Design review of a minibinder against a Lactococcus IrrE-like protein

The target was an IrrE N-terminal-like domain-containing protein from Lactococcus.

Target sequence: MIHKVWRFCKEENVILLYDYTGTLKSKGKYIHDNGNDYIIVRAGLPELEELKVILHELEHVRHGDIGFYNSLQILKVEASANKNGIANLISLLATEEIPQPNYLKIAEYLGVDPEYYKPVISEALQKYQAEY

Starting binder sequence: NSSSPASPQTQFIAKLIIQNLEFVLKEFKKRSSEEKAEELGKLIKEFSELLEKKAEGEGNDEELKSVAIKILAVLKDDEDLKVQAEQLLDGALN

Co-folded model of the target and the binder:
């Protein structure tokens, strides 16, 4: 437990979450969700390593990754069952170096049932297949 | 009226918040009376159930906020755990 690290996160208006179960493969990850910035860090890291991981993820907040997540949230609202919105989401993900989007990942980003939306998402992915 | 179910990302974040609140409870049990620890445990369970309902689109933000205030009241004399809990509760109440 390191309260200095939490003060850094509080100053950046970022919520610090510990991954106690190892659900994430990485030691740290930044996520913007519903207007909040989260940094997820693997529990149990040595204090200095924990600090380094958190400061690294804070660079994402400072260097405009928030802008990408805000664009993604807007596209989720537009993309719900809409072919044009789905195509725009796929293009955004490709531009942001998110590799190999498949229909399951697209459905995850949209927050929709992957089996119900599979035909629409798959059609949109076929259009962009050469780029991924 | 009711909102749609939360995205998988939002549901993942909610599960992490709940896990982090359980860790706060575990630490509080080590240094509080059994009576206060039991009270915090009931409040965290209630908050977790309300948060899961919110994730399913059936949540009530006023109930979540009411329970969050009670959690912080139980933690009032433990500044370290109170600060930790405040972050988690603020994340859930957005």
């Amino acid at each position: 437990m390191i309260h200095k690290v939490w003060r850094f996160c509080k100053e950046e208006n970022v919520i610090l979450l510990y991954d106690y179960t190892g659900t994430l493969k990485s030691k740290g990850k930044y996520i913007h969700d519903n207007g909040n910035d989260y940094i997820i860090v693997r529990a149990g890291l040595p204090e200095l390593e924990e600090l380094k991981v958190i400061l690294h993820e804070l660079e994402h907040v400072r260097h405009g990754d928030i802008g990408f997540y805000n664009s993604l949230q807007i596209l989720k609202v537009e993309a719900s069952a809409n072919k044009n919105g789905i195509a725009n989401l796929i293009s955004l993900l490709a531009t942001e170096e998110i590799p190999q989007p498949n229909y399951l990942k697209i459905a995850e980003y949209l927050g929709v049932d992957p089996e119900y939306y599979k035909p629409v998402i798959s059609e949109a992915l076929q259009k962009y297949q050469a780029e991924y | 009226n009711s909102s749609s179910p939360a995205s998988p990302q939002t549901q993942f974040i909610a599960k992490l918040i709940i896990q982090n609140l359980e860790f706060v409870l575990k630490e509080f049990k080590k240094r509080s009376s059994e009576e206060k620890a039991e009270e915090l445990g009931k409040l965290i369970k209630e908050f977790s159930e309300l948060l899961e309902k919110k994730a399913e689109g059936e949540g009530n933000d006023e109930e979540l906020k009411s329970v969050a205030i009670k959690i912080l009241a139980v933690l009032k004399d433990d500044e370290d755990l109170k600060v930790q809990a405040e972050q988690l509760l603020d994340g859930a109440l957005n």

All structures and effects described here were computed, and none was measured by experiment.

Variant 1. Had T10S+D61I been adopted, the target would have been held about equally tightly, by prediction. The binder's Ser10 hydrogen-bonded to target Asp33 and Asn34 just as Thr10 had, suggesting that the hydroxyl mattered more than the methyl group. Position 61, in helix 3, lay off the interface. The starting design remained the baseline.

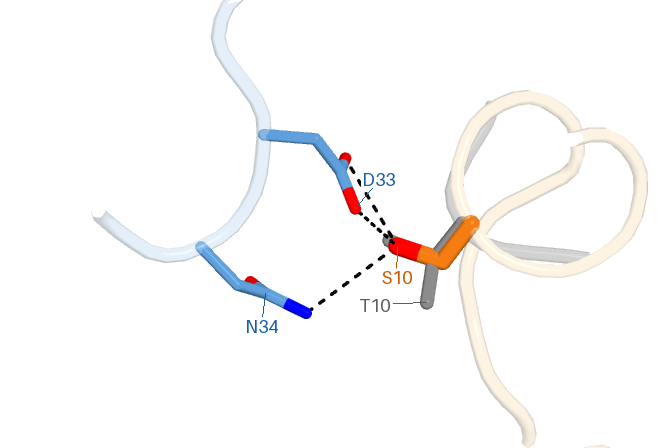
T10S beside target Asp33 and Asn34, with the old side chain gray, the new one orange and target residues blue. Here and below, any dashes link polar atoms that lie close in one sampled model; only those that persist from model to model count as bonds in the text.

Variant 2. Against the target, the F23L+N94V form was predicted to perform worse than the baseline. Leu23 kept the helix 1 contact with target Tyr20. At the binder's C-terminus, Val94 still lay against target Asn36 but lacked Asn94's hydrogen bond to the backbone of target Asn34. Binder Gln87 also lost its bond to the target's Leu16 backbone. The missing polar contacts may explain the decline, though neither swap was tested alone.

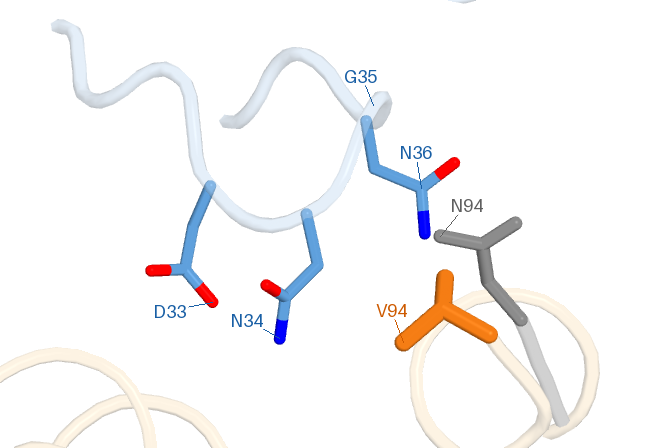
N94V with target Asp33, Asn34, Gly35 and Asn36.

Variant 3. Predicted affinity following F12Y+Q84H turned out higher, and this became the baseline. In helix 1, Phe12 had rested on target Thr23, Leu24 and Ile40, whereas Tyr12 rested on Ile31 and Ile40. In helix 4, His84 replaced Gln84 against target Trp6, where a flat ring could suit the indole. Binder Phe23 and Leu81 also reached Trp6, and Val83 reached target Arg7. This fuller enclosure of the tryptophan may have outweighed the loss of binder Gln87's bond to the Leu16 backbone, but credit belonged to the pair.

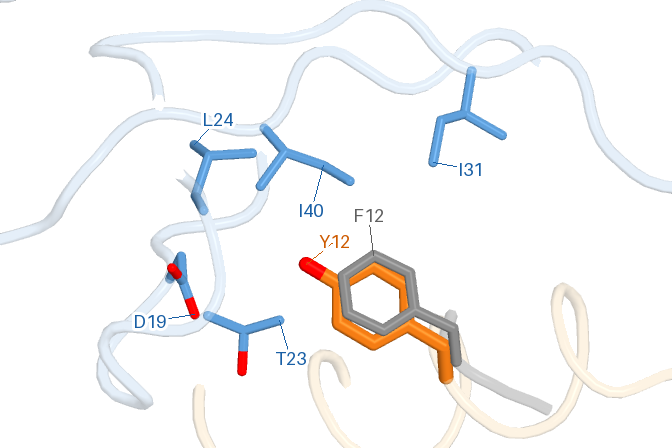
F12Y among target Asp19, Thr23, Leu24, Ile31 and Ile40.

Variant 4. For Q9H+I13W, the computed verdict was a far looser binder, with no reliable placement on the target. In the baseline, Gln9 had hydrogen-bonded to target Asp33 and the His32 backbone, while Ile13 had nestled against target Leu17 and Tyr38. Histidine may have lacked the reach for those bonds, or tryptophan may have been too large for the strand surface. Without a dependable structure, both ideas remained guesses.

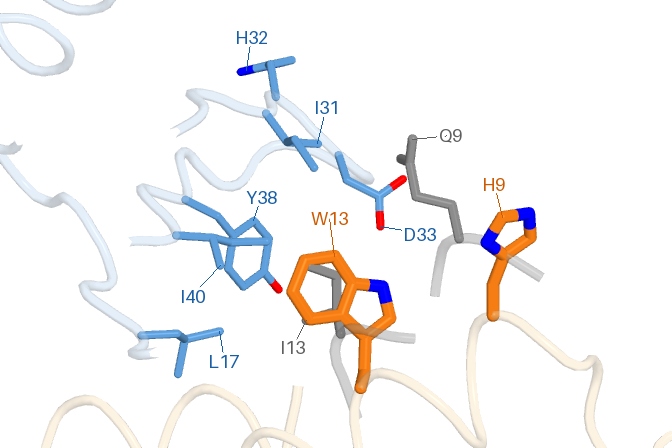
Q9H and I13W with target Leu17, Ile31, His32, Asp33, Tyr38 and Ile40.

Variant 5. Once Q19E+D80E was introduced, the modelled binder became neither appreciably tighter nor weaker, and the baseline stayed. Position 19 only grazed target Tyr20 and Thr21 in either form. Glu80, in helix 4, kept contact with target His3 and Trp6 and bonded to the His3 backbone, but lacked Asp80's salt bridge to Arg7. That bridge therefore appeared dispensable here.

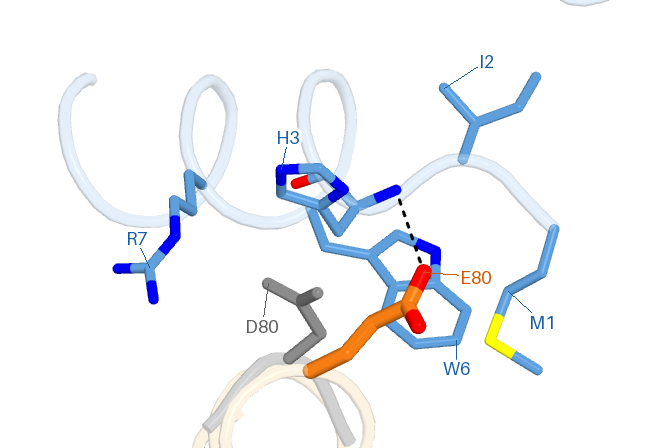
D80E near target His3, Trp6 and Arg7.

Variant 6. With I13T+I17M+R31N applied, predicted binding was reduced. The smaller, more polar Thr13 kept target Tyr38 but let go of Leu17. Met17 touched Tyr38, where Ile17 had only brushed Leu17, and binder Gly91 shifted its backbone hydrogen bond from target Tyr38 to Asn36. Position 31 lay off the interface. Poorer hydrophobic cover of the target's strands was a plausible cause, though not an isolated one.

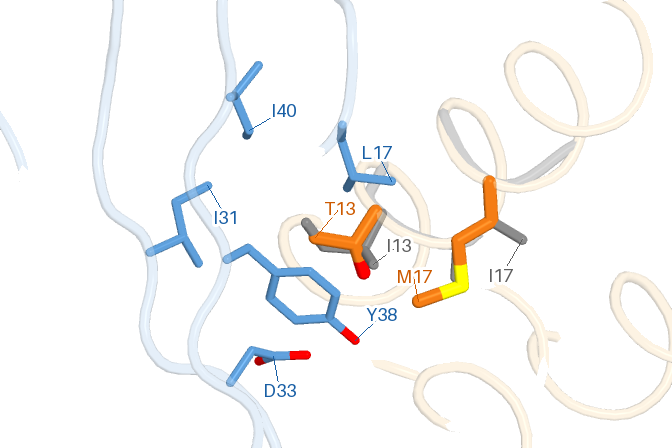
I13T and I17M facing target Leu17, Ile31, Asp33, Tyr38 and Ile40.

Variant 7. Had L16A+G91S been adopted, the target would have been held far more weakly, according to the prediction. Binder Leu16 had covered target Leu17, Asp19 and Ile40, while Ala16 scarcely reached Leu17. Ser91 pressed on target Ile15 and Tyr38 without Gly91's backbone bond to Tyr38. The binder's Thr10 also lost target Asn34, and its Tyr12 lost Ile40. The pair probably opened a gap under helix 1 while crowding a close approach of helix 4.

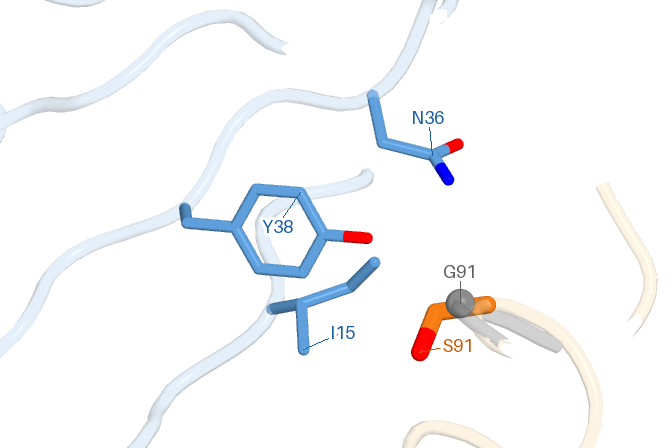
G91S beside target Ile15, Asn36 and Tyr38.

Variant 8. The L81F+V83R form performed worse than the baseline in the calculation. Leu81 had touched target Trp6, but Phe81 found no lasting contact. Val83 had lain against target Trp6, Arg7 and Lys10; Arg83 kept Trp6 but brought a positive charge close to the other two. Binder Glu86 lost its salt bridge to Lys10, and Phe23 left Trp6. Charge repulsion and a less enclosed tryptophan could both have contributed.

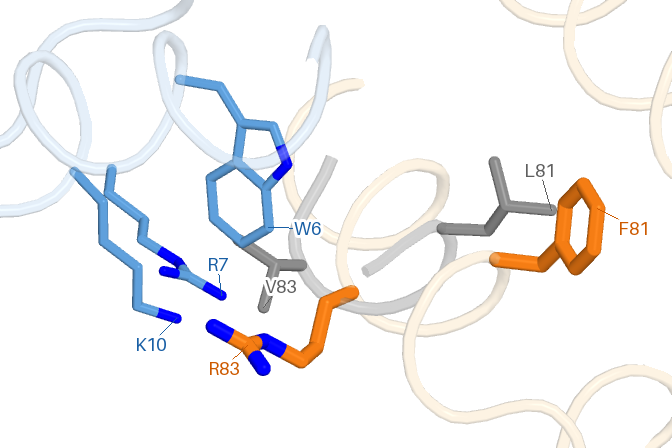
L81F and V83R with target Trp6, Arg7 and Lys10.

Variant 9. Computed affinity following S3L+L25V+D90K turned out higher, making this the new baseline. Positions 3 and 25 had no lasting target contact. In helix 4, Asp90 had merely skimmed target Asn36, whereas Lys90 hydrogen-bonded to Asn13 and lay along Ile15. Binder His84 also gained target Tyr18. Lysine's long hydrocarbon stem and polar tip suited these neighbors, making it the likeliest contributor, although the other swaps could have acted through the fold.

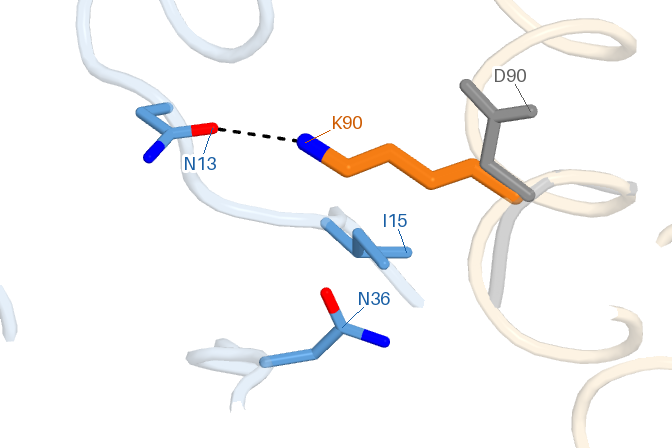
D90K with target Asn13, Ile15 and Asn36.

Variant 10. T10S+F23H+I44V came out as likely to bind on a par with the baseline and was not kept. Ser10 again preserved the bonds to target Asp33 and Asn34. His23 held target Tyr20 but gave up Phe23's contact with Trp6, and binder Val83 slipped off target Lys10, at no evident cost. Position 44, in helix 2, did not meet the target.

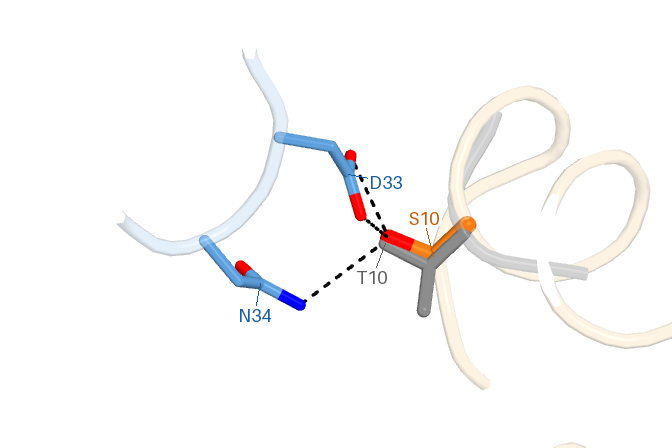
T10S next to target Asp33 and Asn34.

Variant 11. Once I13H+D80S was introduced, the design became a far weaker binder in the model. His13 kept Ile13's contact with target Tyr38 and added a hydrogen bond to Asp33. However, binder Gln9 lost its bonds to Asp33 and the His32 backbone, and Tyr12 left target Ile31. Ser80 still touched target His3 and Trp6 but had neither the His3 hydrogen bond nor the Arg7 salt bridge. Since variant 5 had tolerated losing that bridge, suspicion fell more on His13 displacing Gln9, without clearing Ser80.

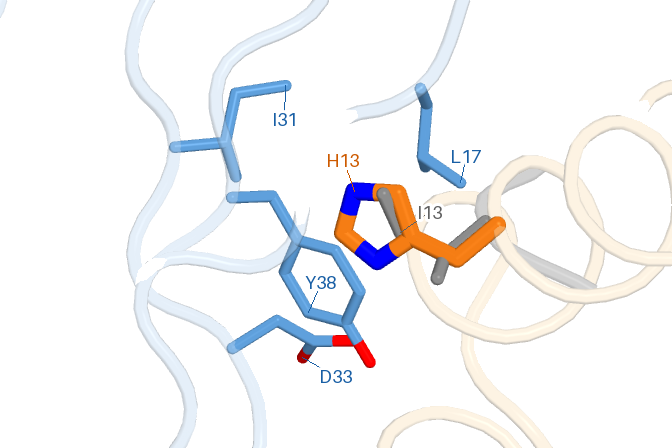
I13H among target Leu17, Ile31, Asp33 and Tyr38.

Variant 12. With K15G+F23H applied, binding was predicted to be maintained, and the baseline was unchanged. His23 again touched target Tyr20 without Trp6, while binder Asp80 picked up target Ile2 and the His3 backbone. Position 15 made no lasting contact, and glycine there showed no penalty despite its tendency to destabilize helices.

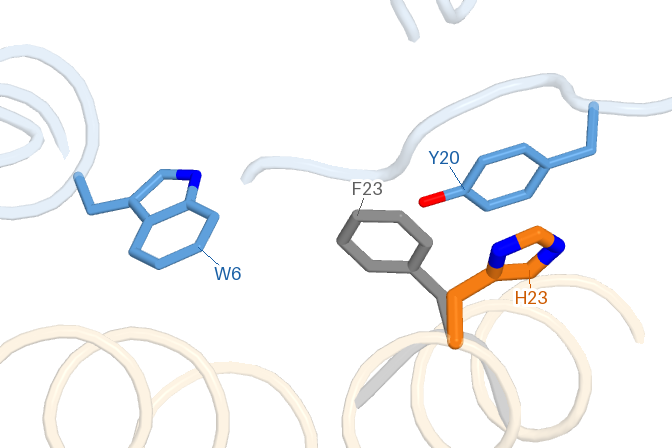
F23H with target Trp6 and Tyr20.

Variant 13. Had S2N+F23H been adopted, the modelled hold on the target would have been about the same. Position 2 sat in the binder's N-terminal loop, clear of the target. His23 kept only target Tyr20, this time with no gains elsewhere, strengthening the inference that Phe23's contact with Trp6 added little.

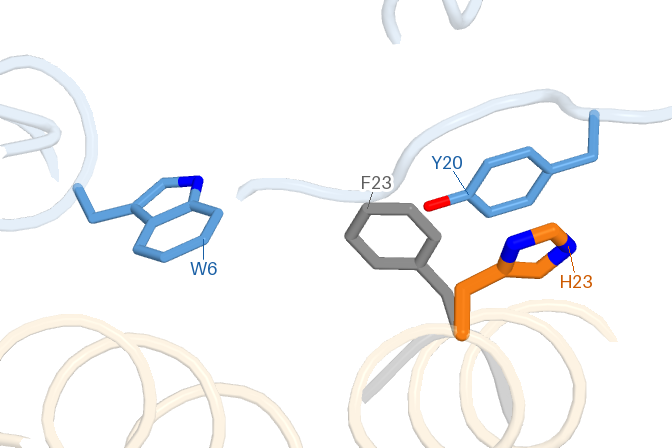
F23H shown against target Trp6 and Tyr20.

Variant 14. The S2N+T10S+F23H form was predicted to perform on a par with the baseline. Ser10 retained both of its target partners, His23 now hydrogen-bonded to target Tyr20, and binder Asp80 again reached target Ile2 and the His3 backbone. These extra contacts brought no clear benefit, perhaps because exposed hydrogen bonds compete with water, and the baseline stood.

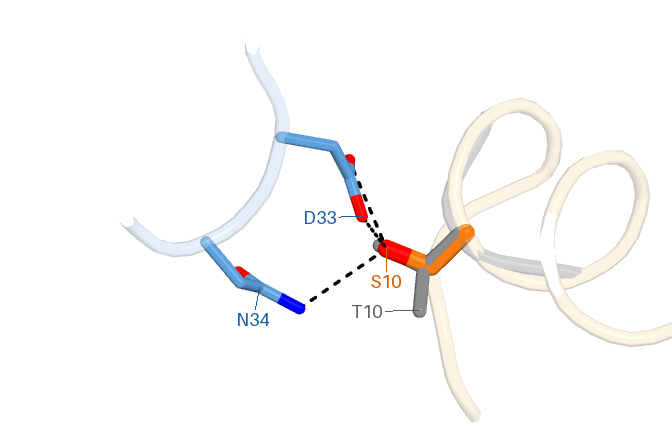
T10S alongside target Asp33 and Asn34.

Variant 15. Modelled affinity following T10S+F23H turned out essentially unchanged, so the pair was not carried forward. Ser10 bonded to target Asp33 and Asn34, and His23 leaned on Tyr20 without the hydrogen bond. The similar result with and without that bond suggested it was incidental.

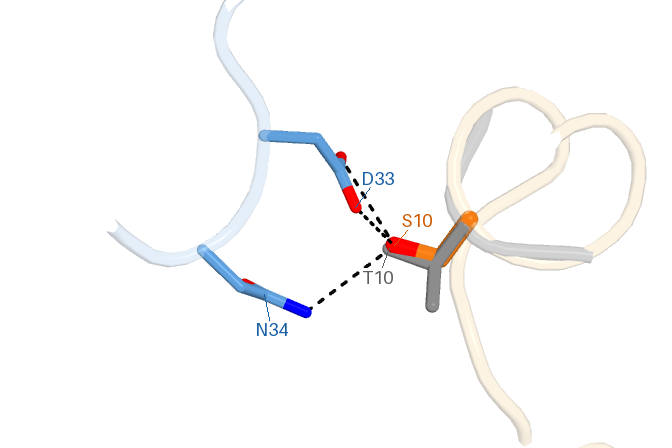
T10S with target residues Asp33 and Asn34.

Variant 16. For F23A+H84R+K90D, the prediction was a looser binder than the baseline. Ala23 kept only target Tyr20. Arg84 stayed on target Trp6 but traded His84's contact with Tyr18 for a bond to the Leu16 backbone. Returning to Asp90 gave up target Asn13 and Ile15, and binder Asp80 and Val83 both came off Trp6. The result fitted a useful role for Lys90 and His84 but could not separate the swaps.

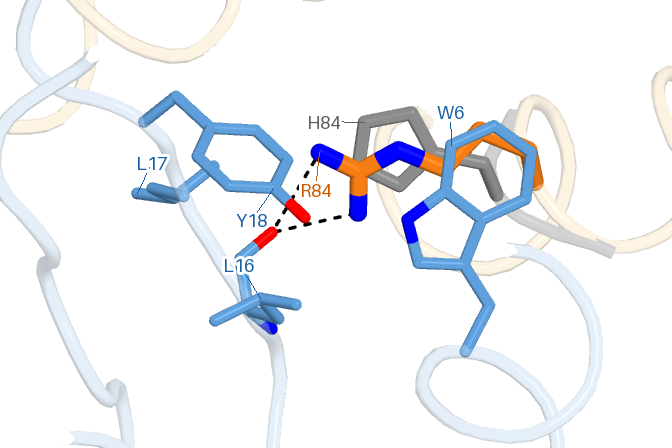
H84R with target Trp6, Leu16, Leu17 and Tyr18.

Variant 17. Once F23Q+E56K was introduced, the binder was computed to be neither tighter nor weaker, leaving the baseline in place. Gln23 behaved like histidine, keeping target Tyr20 and releasing Trp6, so an aromatic ring seemed unnecessary there. Binder Asp80 once more gained target Ile2 and the His3 backbone. The charge reversal at position 56, in helix 2, lay off the interface.

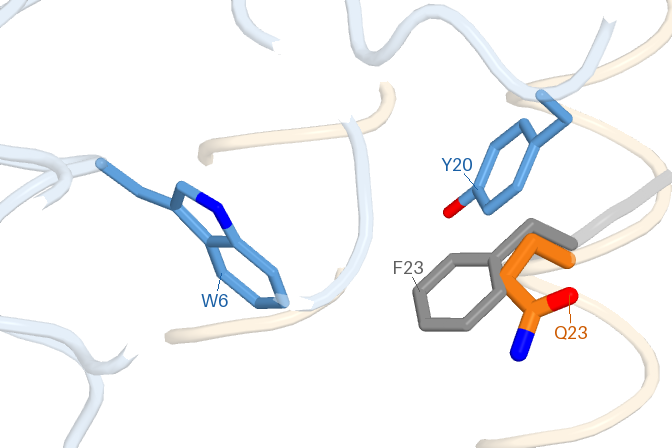
F23Q near target Trp6 and Tyr20.

Variant 18. With Q9R+I17S+Q87E applied, expected binding was reduced. Arg9 kept target Ile31 and the His32 backbone bond but, despite its complementary charge, lost the hydrogen bond to Asp33. Ser17, like Ile17, hardly met target Leu17. Glu87 touched target Lys10 and Ile15 but lost Gln87's bond to the Val14 backbone, plausibly because a carboxylate cannot donate one. Binder Gly91 also lost target Tyr38. Both glutamines thus looked useful, though neither was changed alone.

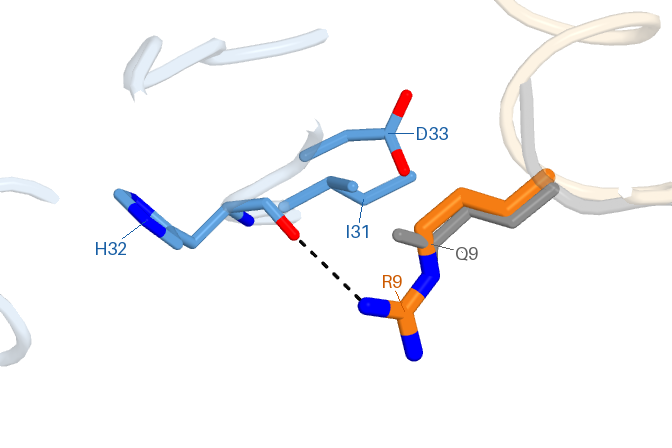
Q9R beside target Ile31, His32 and Asp33.

Variant 19. Had N20L+F23Y+G91Y been adopted, the predicted hold on the target would have been far weaker. Leu20 kept target Leu17 but lost Asn20's contact and backbone hydrogen bond with Tyr18. Tyr23 made no lasting contact. Tyr91 only skirted target Asp33, Asn36 and Tyr38, without glycine's backbone bond, and binder Asp80 and Leu81 left target Trp6. As in variant 7, a side chain at position 91 may have pushed helix 4 out of place, though the other swaps could share the blame.

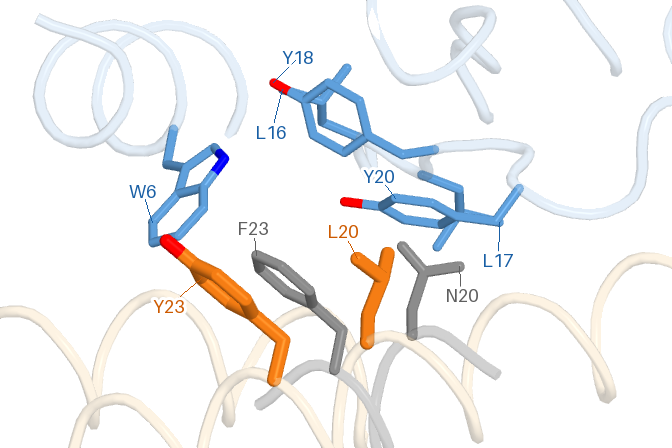
N20L and F23Y with target Trp6, Leu16, Leu17, Tyr18 and Tyr20.

The best design overall was variant 9, which carried S3L+F12Y+L25V+Q84H+D90K. It was predicted to bind far better than the start, with a confidently modelled interface.

Final binder sequence: NSLSPASPQTQYIAKLIIQNLEFVVKEFKKRSSEEKAEELGKLIKEFSELLEKKAEGEGNDEELKSVAIKILAVLKDDEDLKVHAEQLLKGALN

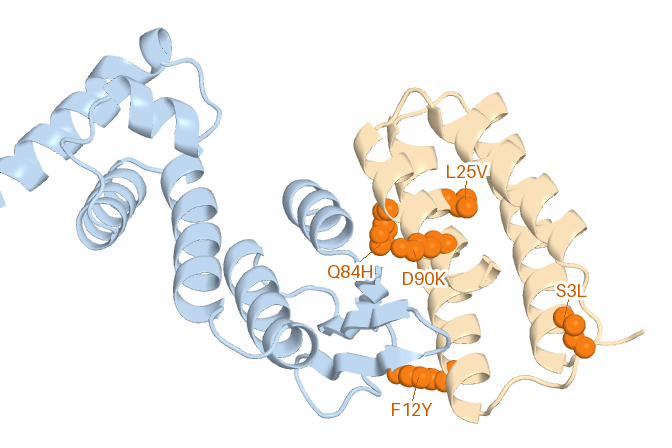
The final complex, with the target pale blue, the binder pale orange and the side chains that differ from the start as orange spheres.

The predictions favored a binder that covered the target's strands with helix 1 and gripped the region around Trp6 with helix 4. On helix 1, they favored Gln9 for target His32 and Asp33, a small hydroxyl residue at position 10 for Asp33 and Asn34, and Asn20 for the Tyr18 backbone. Between these, Tyr12, Ile13 and Leu16 covered target Ile31, Tyr38, Leu17 and Ile40. Position 23 accepted phenylalanine, histidine or glutamine against target Tyr20.

On helix 4, they favored an acidic residue at position 80 by target His3, with Leu81, Val83 and His84 around Trp6. Further along, Glu86 paired with target Lys10, Gln87 bonded to the Val14 backbone, Lys90 reached Asn13 and Ile15, and Gly91 allowed a close approach to Tyr38. The polar Asn94 finished the interface at target Asn36.

The changes to avoid, all inferred from combined swaps, were a bulky or polar residue at position 13, a shortened side chain at 16, any side chain at 91, positive charge at 83 beside target Arg7 and Lys10, and removal of the amides that bonded to the target's backbone.